A lysine on one of the target's helices stood out in the starting model, where the nanobody's CDR1 and CDR2 both reached it with backbone hydrogen bonds. The target was a peptidylprolyl isomerase from Flavobacterium. All structures and binding effects here were computed, and none was measured.

Target sequence: MSHFFWNKAKINLDLIPQTINPLKMKRILAIFVLFFAFGLSSYAQERNENFVTLAKKDSKDVVTLLQLGDKEEIDFFNLFYYKYDEQSKTSSDERKKVIANVITKKLEASLTAENFDKLKRNTALFERVIN

Starting nanobody: QVQLQESGGGLVQAGGSLRLSCAASGTTIRLHTTGWYRQAPGKEREFVAAITVFDSTKYADSVKGRFTISRDNAKNTVYLQMNSLKPEDTAVYYCAVQVRLLGFGGYYTYWGQGTQVTVSS

This is the structural model for those sequences.
């Protein structure tokens, strides 16, 4: 079964006015998602809670070390979640090394040279987030 | 703010080719699964193609061998090369980016406004 994107018409969270209660706006957006025609994949798909917890910590620790913002925290959370998901699909040590190399290259491409070097010098953190 | 802008749609004869582009801002597409969906009149939106964070690609059976998804990370742009087009490929094509938000229990999909592809027989 292919992975599907949810069909969510014309809603962009970044465009929500500041004068609206943010919690109320999130509830409105969730209701709209539930009312859209089902066609691609179930949005009620279960997320793996272990991957969420691990990826959140990895992302938070990286952006805290490097003094980065919310955009980078979200981007790295998605990257690290995908790492754990890909690792769960294999028992091969060789494949896990390939995954680590991909993560390393994605981090290098997404950080300044200075920040990537700073991350690599924190050996404990670097080894944890790529493996 | 995540924004997606499709371009490259139009009218083409059966057997022809088109290349769709989706320029993204507010997100780094190399770090997210990105894809294309389409919706014909009176039908539900359907999956066409996706490219994952690890550059694996997936295609709907109806387009395999004819369509190719690719990504230009420097331009933050995803493409859909459509060859050997058929009248049944006529639809509005939507770019989509899958983003897991920190305070949300799943993922949120950002959509473009769509670009019309019409294939005449």
């Amino acid at each position: 079964m292919s992975h599907f994107f949810w069909n969510k018409a014309k809603i962009n969270l970044d465009l929500i006015p500041q004068t609206i209660n943010p919690l109320k706006m999130k509830r409105i957006l969730a209701i709209f998602v539930l009312f859209f025609a089902f066609g691609l994949s179930s949005y009620a798909q279960e997320r793996n809670e272990n991957f969420v917890t691990l990826a959140k910590k990895d992302s938070k620790d990286v952006v805290t070390l490097l003094q980065l913002g919310d955009k980078e925290e979200i981007d790295f959370f998605n990257l690290f979640y995908y790492k754990y998901d890909e690792q769960s699909k294999t028992s091969s040590d060789e494949r896990k090394k390939v995954i680590a190399n991909v993560i390393t290259k994605k981090l290098e491409a997404s950080l300044t040279a200075e920040n990537f070097d700073k991350l690599k010098r924190n050996t404990a953190l670097f080894e944890r987030v790529i493996n | 703010q995540v924004q997606l802008q499709e371009s490259g749609g139009g009218l083409v004869q059966a057997g022809g080719s088109l290349r769709l582009s989706c320029a993204a801002s507010g997100t780094t597409i190399r770090l997210h699964t990105t894809g294309w969906y389409r919706q014909a009149p009176g039908k539900e939106r359907e999956f066409v193609a996706a490219i994952t964070v690890f550059d694996s690609t997936k295609y709907a059976d109806s387009v395999k061998g004819r369509f190719t998804i690719s990504r230009d990370n420097a331009k933050n742009t995803v493409y859909l090369q459509m060859n050997s087009l058929k009248p049944e490929d006529t639809a509005v094509y939507y770019c989509a980016v899958q983003v897991r938000l920190l305070g949300f229990g799943g993922y949120y999909t950002y959509w473009g406004q769509g670009t019309q592809v019409t294939v005449s027989s």

That lysine was target K106. Nearby, CDR1 hydrogen-bonded to target D75, CDR2 covered target Y82, and CDR3 lay against target F77 and Y81. Numbering runs sequentially along each chain rather than by an antibody scheme. Each step applied swaps to the working design, the best binder so far.

## Step 1

The G35→D, T52→L, R100→K and Y108→R variant was predicted to bind far less strongly. Binder R100 had rested against target F77 and Y81, and binder Y108 against target K8. The variant could not be placed reliably, so the cause stayed unknown and the starting design was kept.

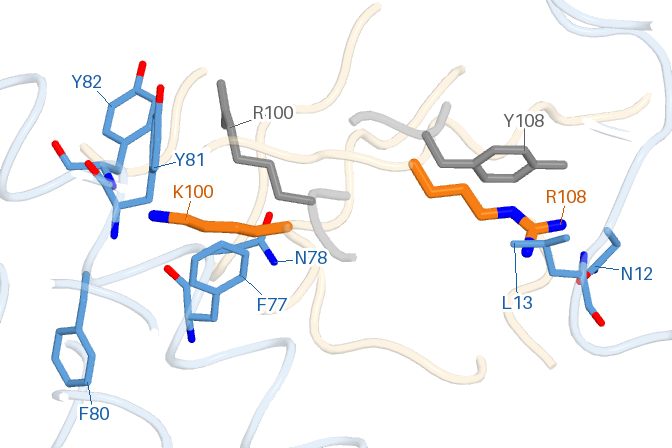
R100→K and Y108→R laid onto the earlier pose, with old side chains gray, new ones orange, and target residues including F77, N78 and Y81 blue. In every panel, a dashed line is a polar contact in that particular model; some don't hold up in repeat predictions, and the text doesn't count them.

## Step 2

The computed verdict on L31→I, Y108→F and T109→G was much worse binding. Binder L31 had nestled among target D75, L79 and K106. Isoleucine branches closer to the backbone and may have fitted poorly, but no dependable pose emerged to confirm this. The swaps were dropped.

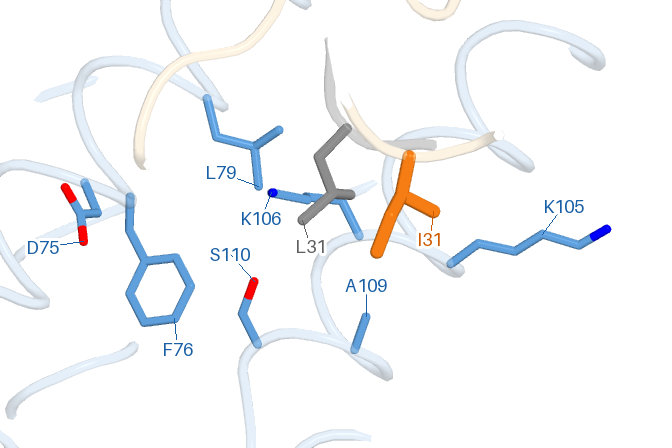
L31→I beside target D75, F76, L79 and K106.

## Step 3

Modeling suggested that R30→Y with V97→R greatly loosened binding. Binder R30 had hydrogen-bonded to target K106, A109 and S110, while binder V97 had no stable contact. With the new pose uncertain, neither swap could be singled out, and neither was kept.

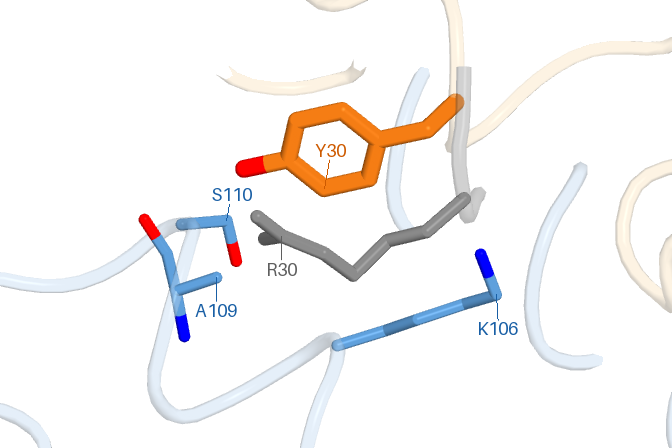
R30→Y beside target K106, A109 and S110.

## Step 4

Next came R100→M, F104→Y, Y107→G and Y108→L, which improved predicted binding. In a shifted pose, binder M100 kept the arginine's partners and added target R47 and Y82, plausibly because flexible, nonpolar methionine suits aromatic surfaces. Binder G107 formed a backbone hydrogen bond with target Y43, binder L108 met target L40, and binder Y104 only grazed target R47. The swaps shared the credit and entered the working design.

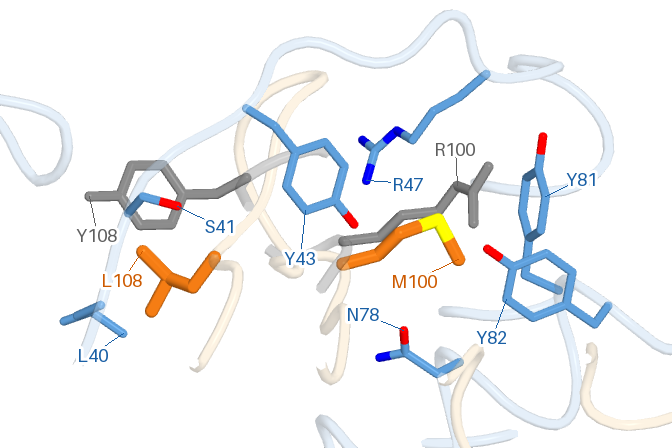
R100→M and Y108→L with target L40, R47, Y81 and Y82.

## Step 5

The main finding for R30→I with L102→G was a much stronger predicted interaction. Binder I30 gave up target A109 and S110 but kept its backbone bond to target K106 and now leaned against that lysine. Binder G102 shed the leucine's close contact with target E73, I74 and F77.

As the pose moved, binder T27 and T28 gained hydrogen bonds to target D75, and binder D55 formed a salt bridge with target K106. Removing a positive charge beside the lysine may have helped, though neither swap was tested alone. Both were carried forward.

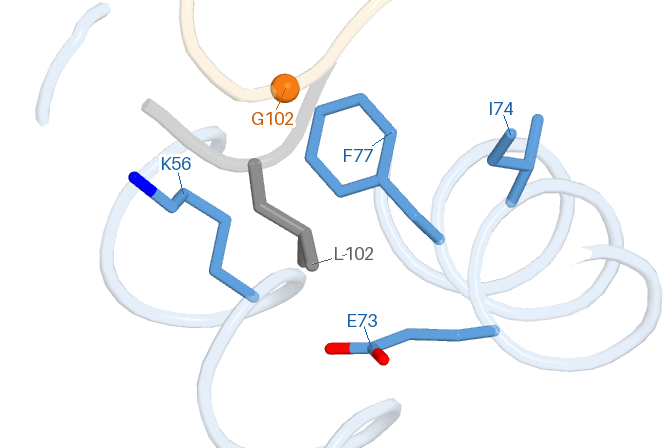
L102→G beside target K56, E73, I74 and F77.

## Step 6

With I30→L, Q98→Y and L108→Y, predicted binding suffered badly. Binder L30 held target K106 as before, but binder Y98 traded target Y43 for F5, and binder Y108 lost target L40 and S42. Hydrogen bonds to the target backbone at S41, Y43 and A109 also vanished, suggesting a wider displacement. The working design stood.

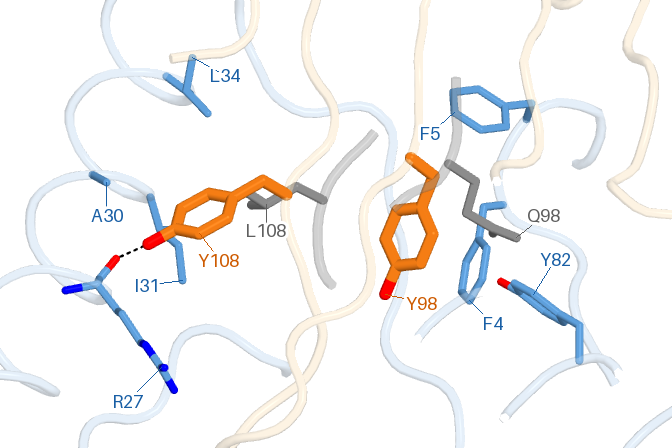
Q98→Y and L108→Y with target F4, F5, L34 and Y82.

## Step 7

The T28→N and G102→F variant was expected to bind about as strongly as the working design. Binder N28 kept only the backbone bond to target D75, while binder F102 settled against target K56, E73, I74 and F77. Loss and gain may have cancelled, and the swaps were not adopted.

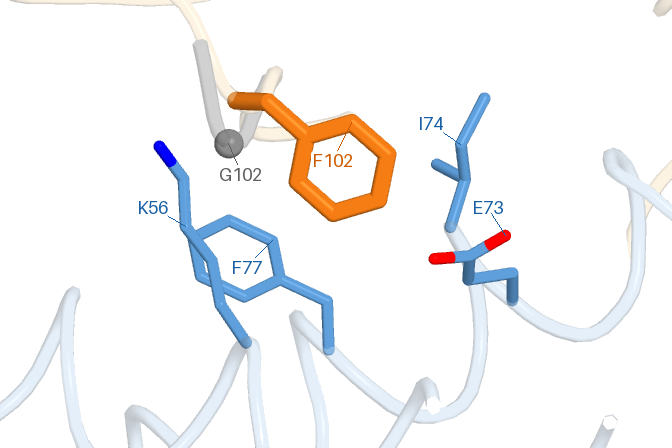
G102→F beside target K56, E73, I74 and F77.

## Step 8

The computed verdict on T52→N with M100→R was roughly steady binding. In a different pose, binder N52 reached target F38, and binder R100 retained target F77, Y81 and the backbone bond to N78. Either long side chain seemed acceptable at position 100. The working design was unchanged.

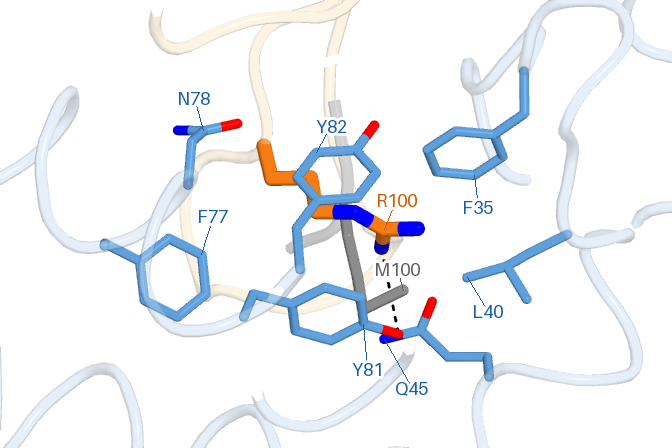
M100→R with target F35, F77, N78 and Y81.

## Step 9

Modeling indicated that L31→K with M100→V sharply loosened binding, and it gave no trustworthy pose. Lysine put a charge where leucine had touched target F76, L79 and the positive K106, while valine may have been too short to span target F77, Y81 and Y82. Either could have been costly, and both were discarded.

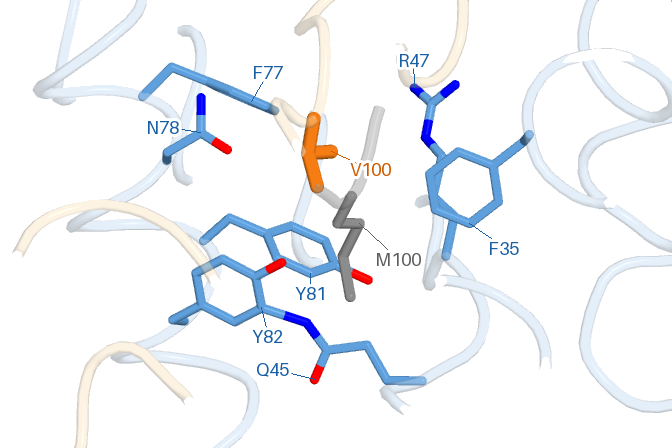
M100→V with target R47, F77, Y81 and Y82.

## Step 10

Next were T33→L, T34→I, G103→S and Y110→S, which greatly worsened predicted binding. Binder S110 lost the tyrosine's contact with target L40, and bonds to the target backbone at Y43 and A109 disappeared. Little seemed to compensate: binder L33 merely brushed target Y82, binder S103 skimmed target K56, and binder I34 made no lasting contact. None was kept.

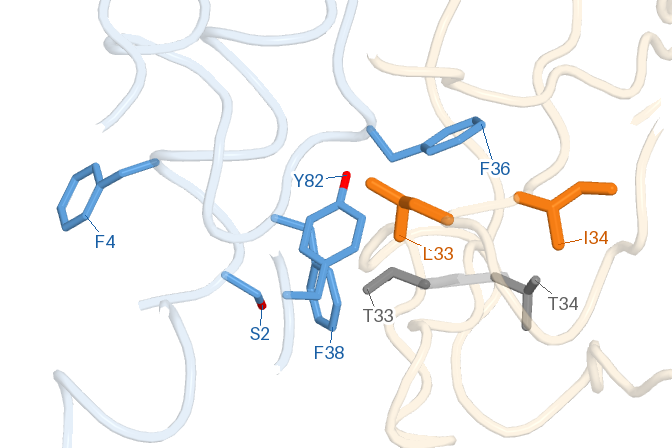
T33→L and T34→I with target F36, F38 and Y82.

## Step 11

The G35→F, Q98→Y, L101→M and G102→D variant was predicted to bind less strongly. Binder D102 touched target K56 and F77 but sat near target E73, where like charges may have repelled. Binder Y98 lost target Y43, binder M101 kept its backbone bond to target R47, and binder F35 found no partner. The set was dropped.

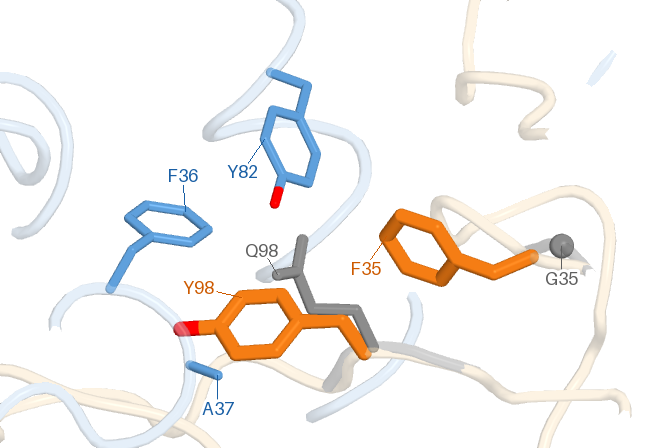
Q98→Y and G35→F with target F36, A37 and Y82, the old binder laid onto the new pose.

## Step 12

The modeled verdict on G26→S, D55→T, G105→D and L108→G was far weaker binding. Neutral binder T55 could not keep the salt bridge to target K106, and binder G108 had no side chain for target L40 and S42. These losses seemed the likelier causes, since the replaced glycines had hardly met the target. The working design stayed.

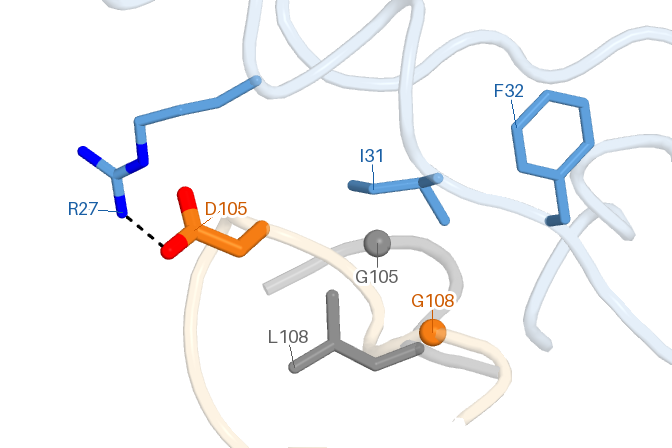
L108→G and G105→D with target R27, I31 and F32, the old binder laid onto the new pose.

## Step 13

The modeled complex suggested that G26→L with L31→P greatly loosened binding. Binder L26 made no stable contact, and binder P31 kept target D75 and L79 but lost F76 and K106. Neighboring CDR1 hydrogen bonds to target D75 and K106 also broke, perhaps because proline's rigid ring reshaped the loop. Both swaps were left behind.

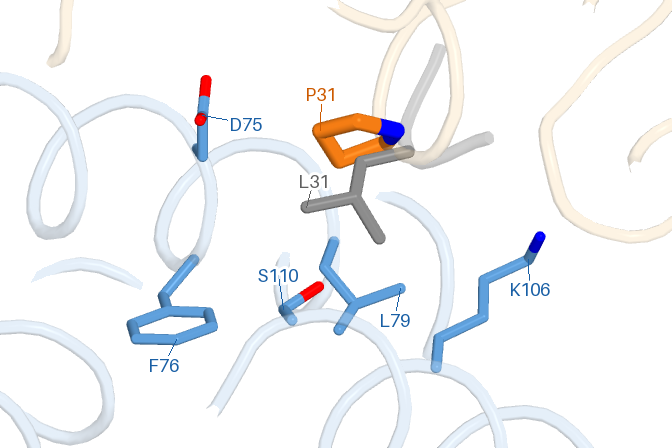
L31→P beside target D75, F76, L79 and K106.

## Step 14

Then came L31→N, H32→Y and G107→F, which made predicted binding much worse. Polar binder N31 only skimmed the leucine's site, and binder D55 lost its salt bridge to target K106. Binder Y32 still hydrogen-bonded to target D75, while binder F107 exchanged the backbone bond to target Y43 for contact with target S41. Losing the leucine was a plausible cause, though not isolated. Nothing was carried forward.

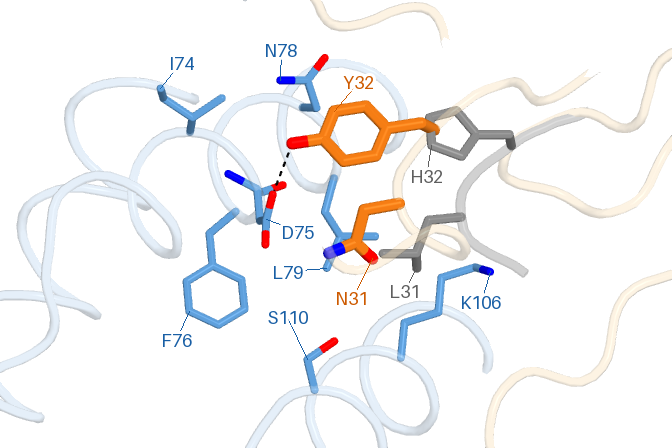
L31→N and H32→Y with target D75, N78, L79 and K106.

## Step 15

The main finding for T33→I, M100→R and G107→F was a stronger predicted interaction. Binder I33 pressed against target Y82, and binder R100 hydrogen-bonded to that tyrosine while lying along target F77 and Y81. Binder F107 lost the bond to target Y43, but the shifted pose brought binder L101 onto target I74 and binder Y104 onto target E49 and V52.

Fuller coverage of target Y82 may have helped. Since M100→R had brought no gain alongside T52→N, credit went to the combination, which became the working design.

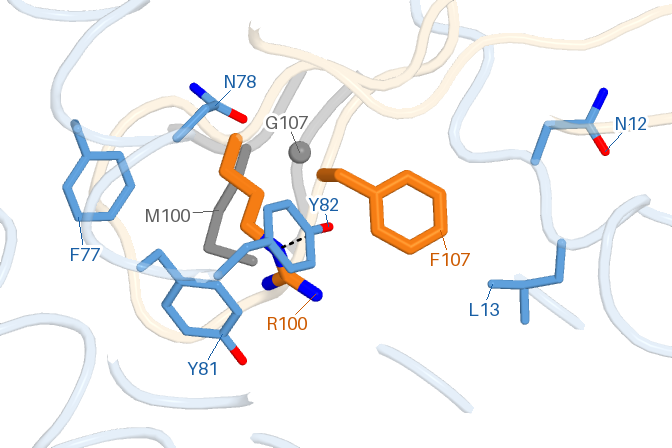
M100→R and G107→F with target F77, Y81 and Y82, the old binder laid onto the new pose.

## Step 16

With G26→L, V53→I, Y104→M and T109→R, predicted binding suffered. Binder I53 added target L79, but binder M104 lost the tyrosine's contacts with target E49 and V52 and its hydrogen bond to target T53. The salt bridge to target K106 also went, while binder L26 and R109 gained nothing. The losses apparently outweighed the gain, and the swaps were dropped.

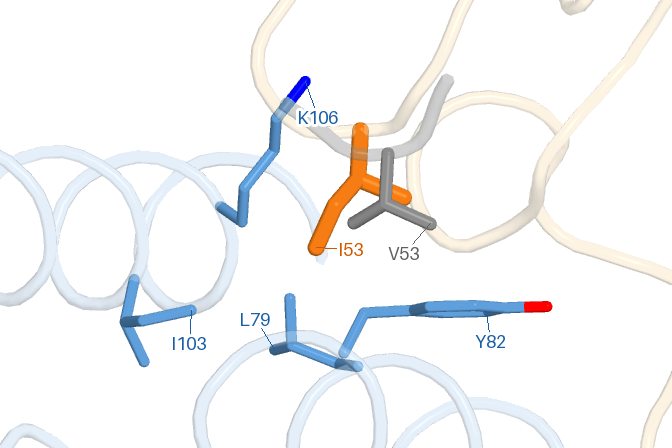
V53→I beside target L79, Y82, I103 and K106.

## What the predictions favored

The best design came from step 15 and was predicted to bind far better than the start. It carried R30→I, T33→I, L102→G, F104→Y, Y107→F and Y108→L, with position 100 back at arginine.

Final nanobody: QVQLQESGGGLVQAGGSLRLSCAASGTTIILHITGWYRQAPGKEREFVAAITVFDSTKYADSVKGRFTISRDNAKNTVYLQMNSLKPEDTAVYYCAVQVRLGGYGGFLTYWGQGTQVTVSS

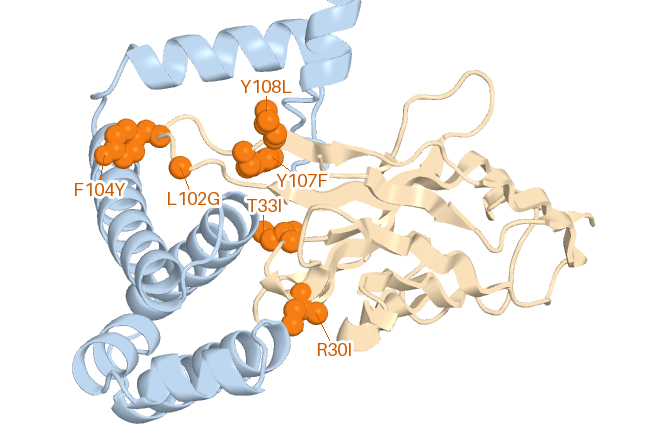
The whole final complex, with the target pale blue, the binder pale orange, and side chains that differ from the start as orange spheres.

Because swaps always came in groups, preferences at single positions remained inferences. Around target K106, the predictions favored nonpolar binder I30 and L31, with acidic binder D55 pairing with the lysine's charge. Target D75 was served by hydrogen-bonding binder T27, T28 and H32.

The target's aromatic patch of F77, Y81 and Y82 suited a long arginine or methionine at binder position 100, with nonpolar binder I33 and V53 against target Y82. Binder F54, never varied, laid its ring against target I99, V102 and I103. Binder Y104 offered both a ring and a hydroxyl to the target helix bearing V52 and T53.

The predictions argued most consistently against replacing binder L31, as every variant with isoleucine, lysine, proline or asparagine there fared far worse. They also disfavored sets that removed the charge of binder D55, shortened binder position 100 to valine, placed an acid near target E73, or stripped CDR3 contacts with little in return.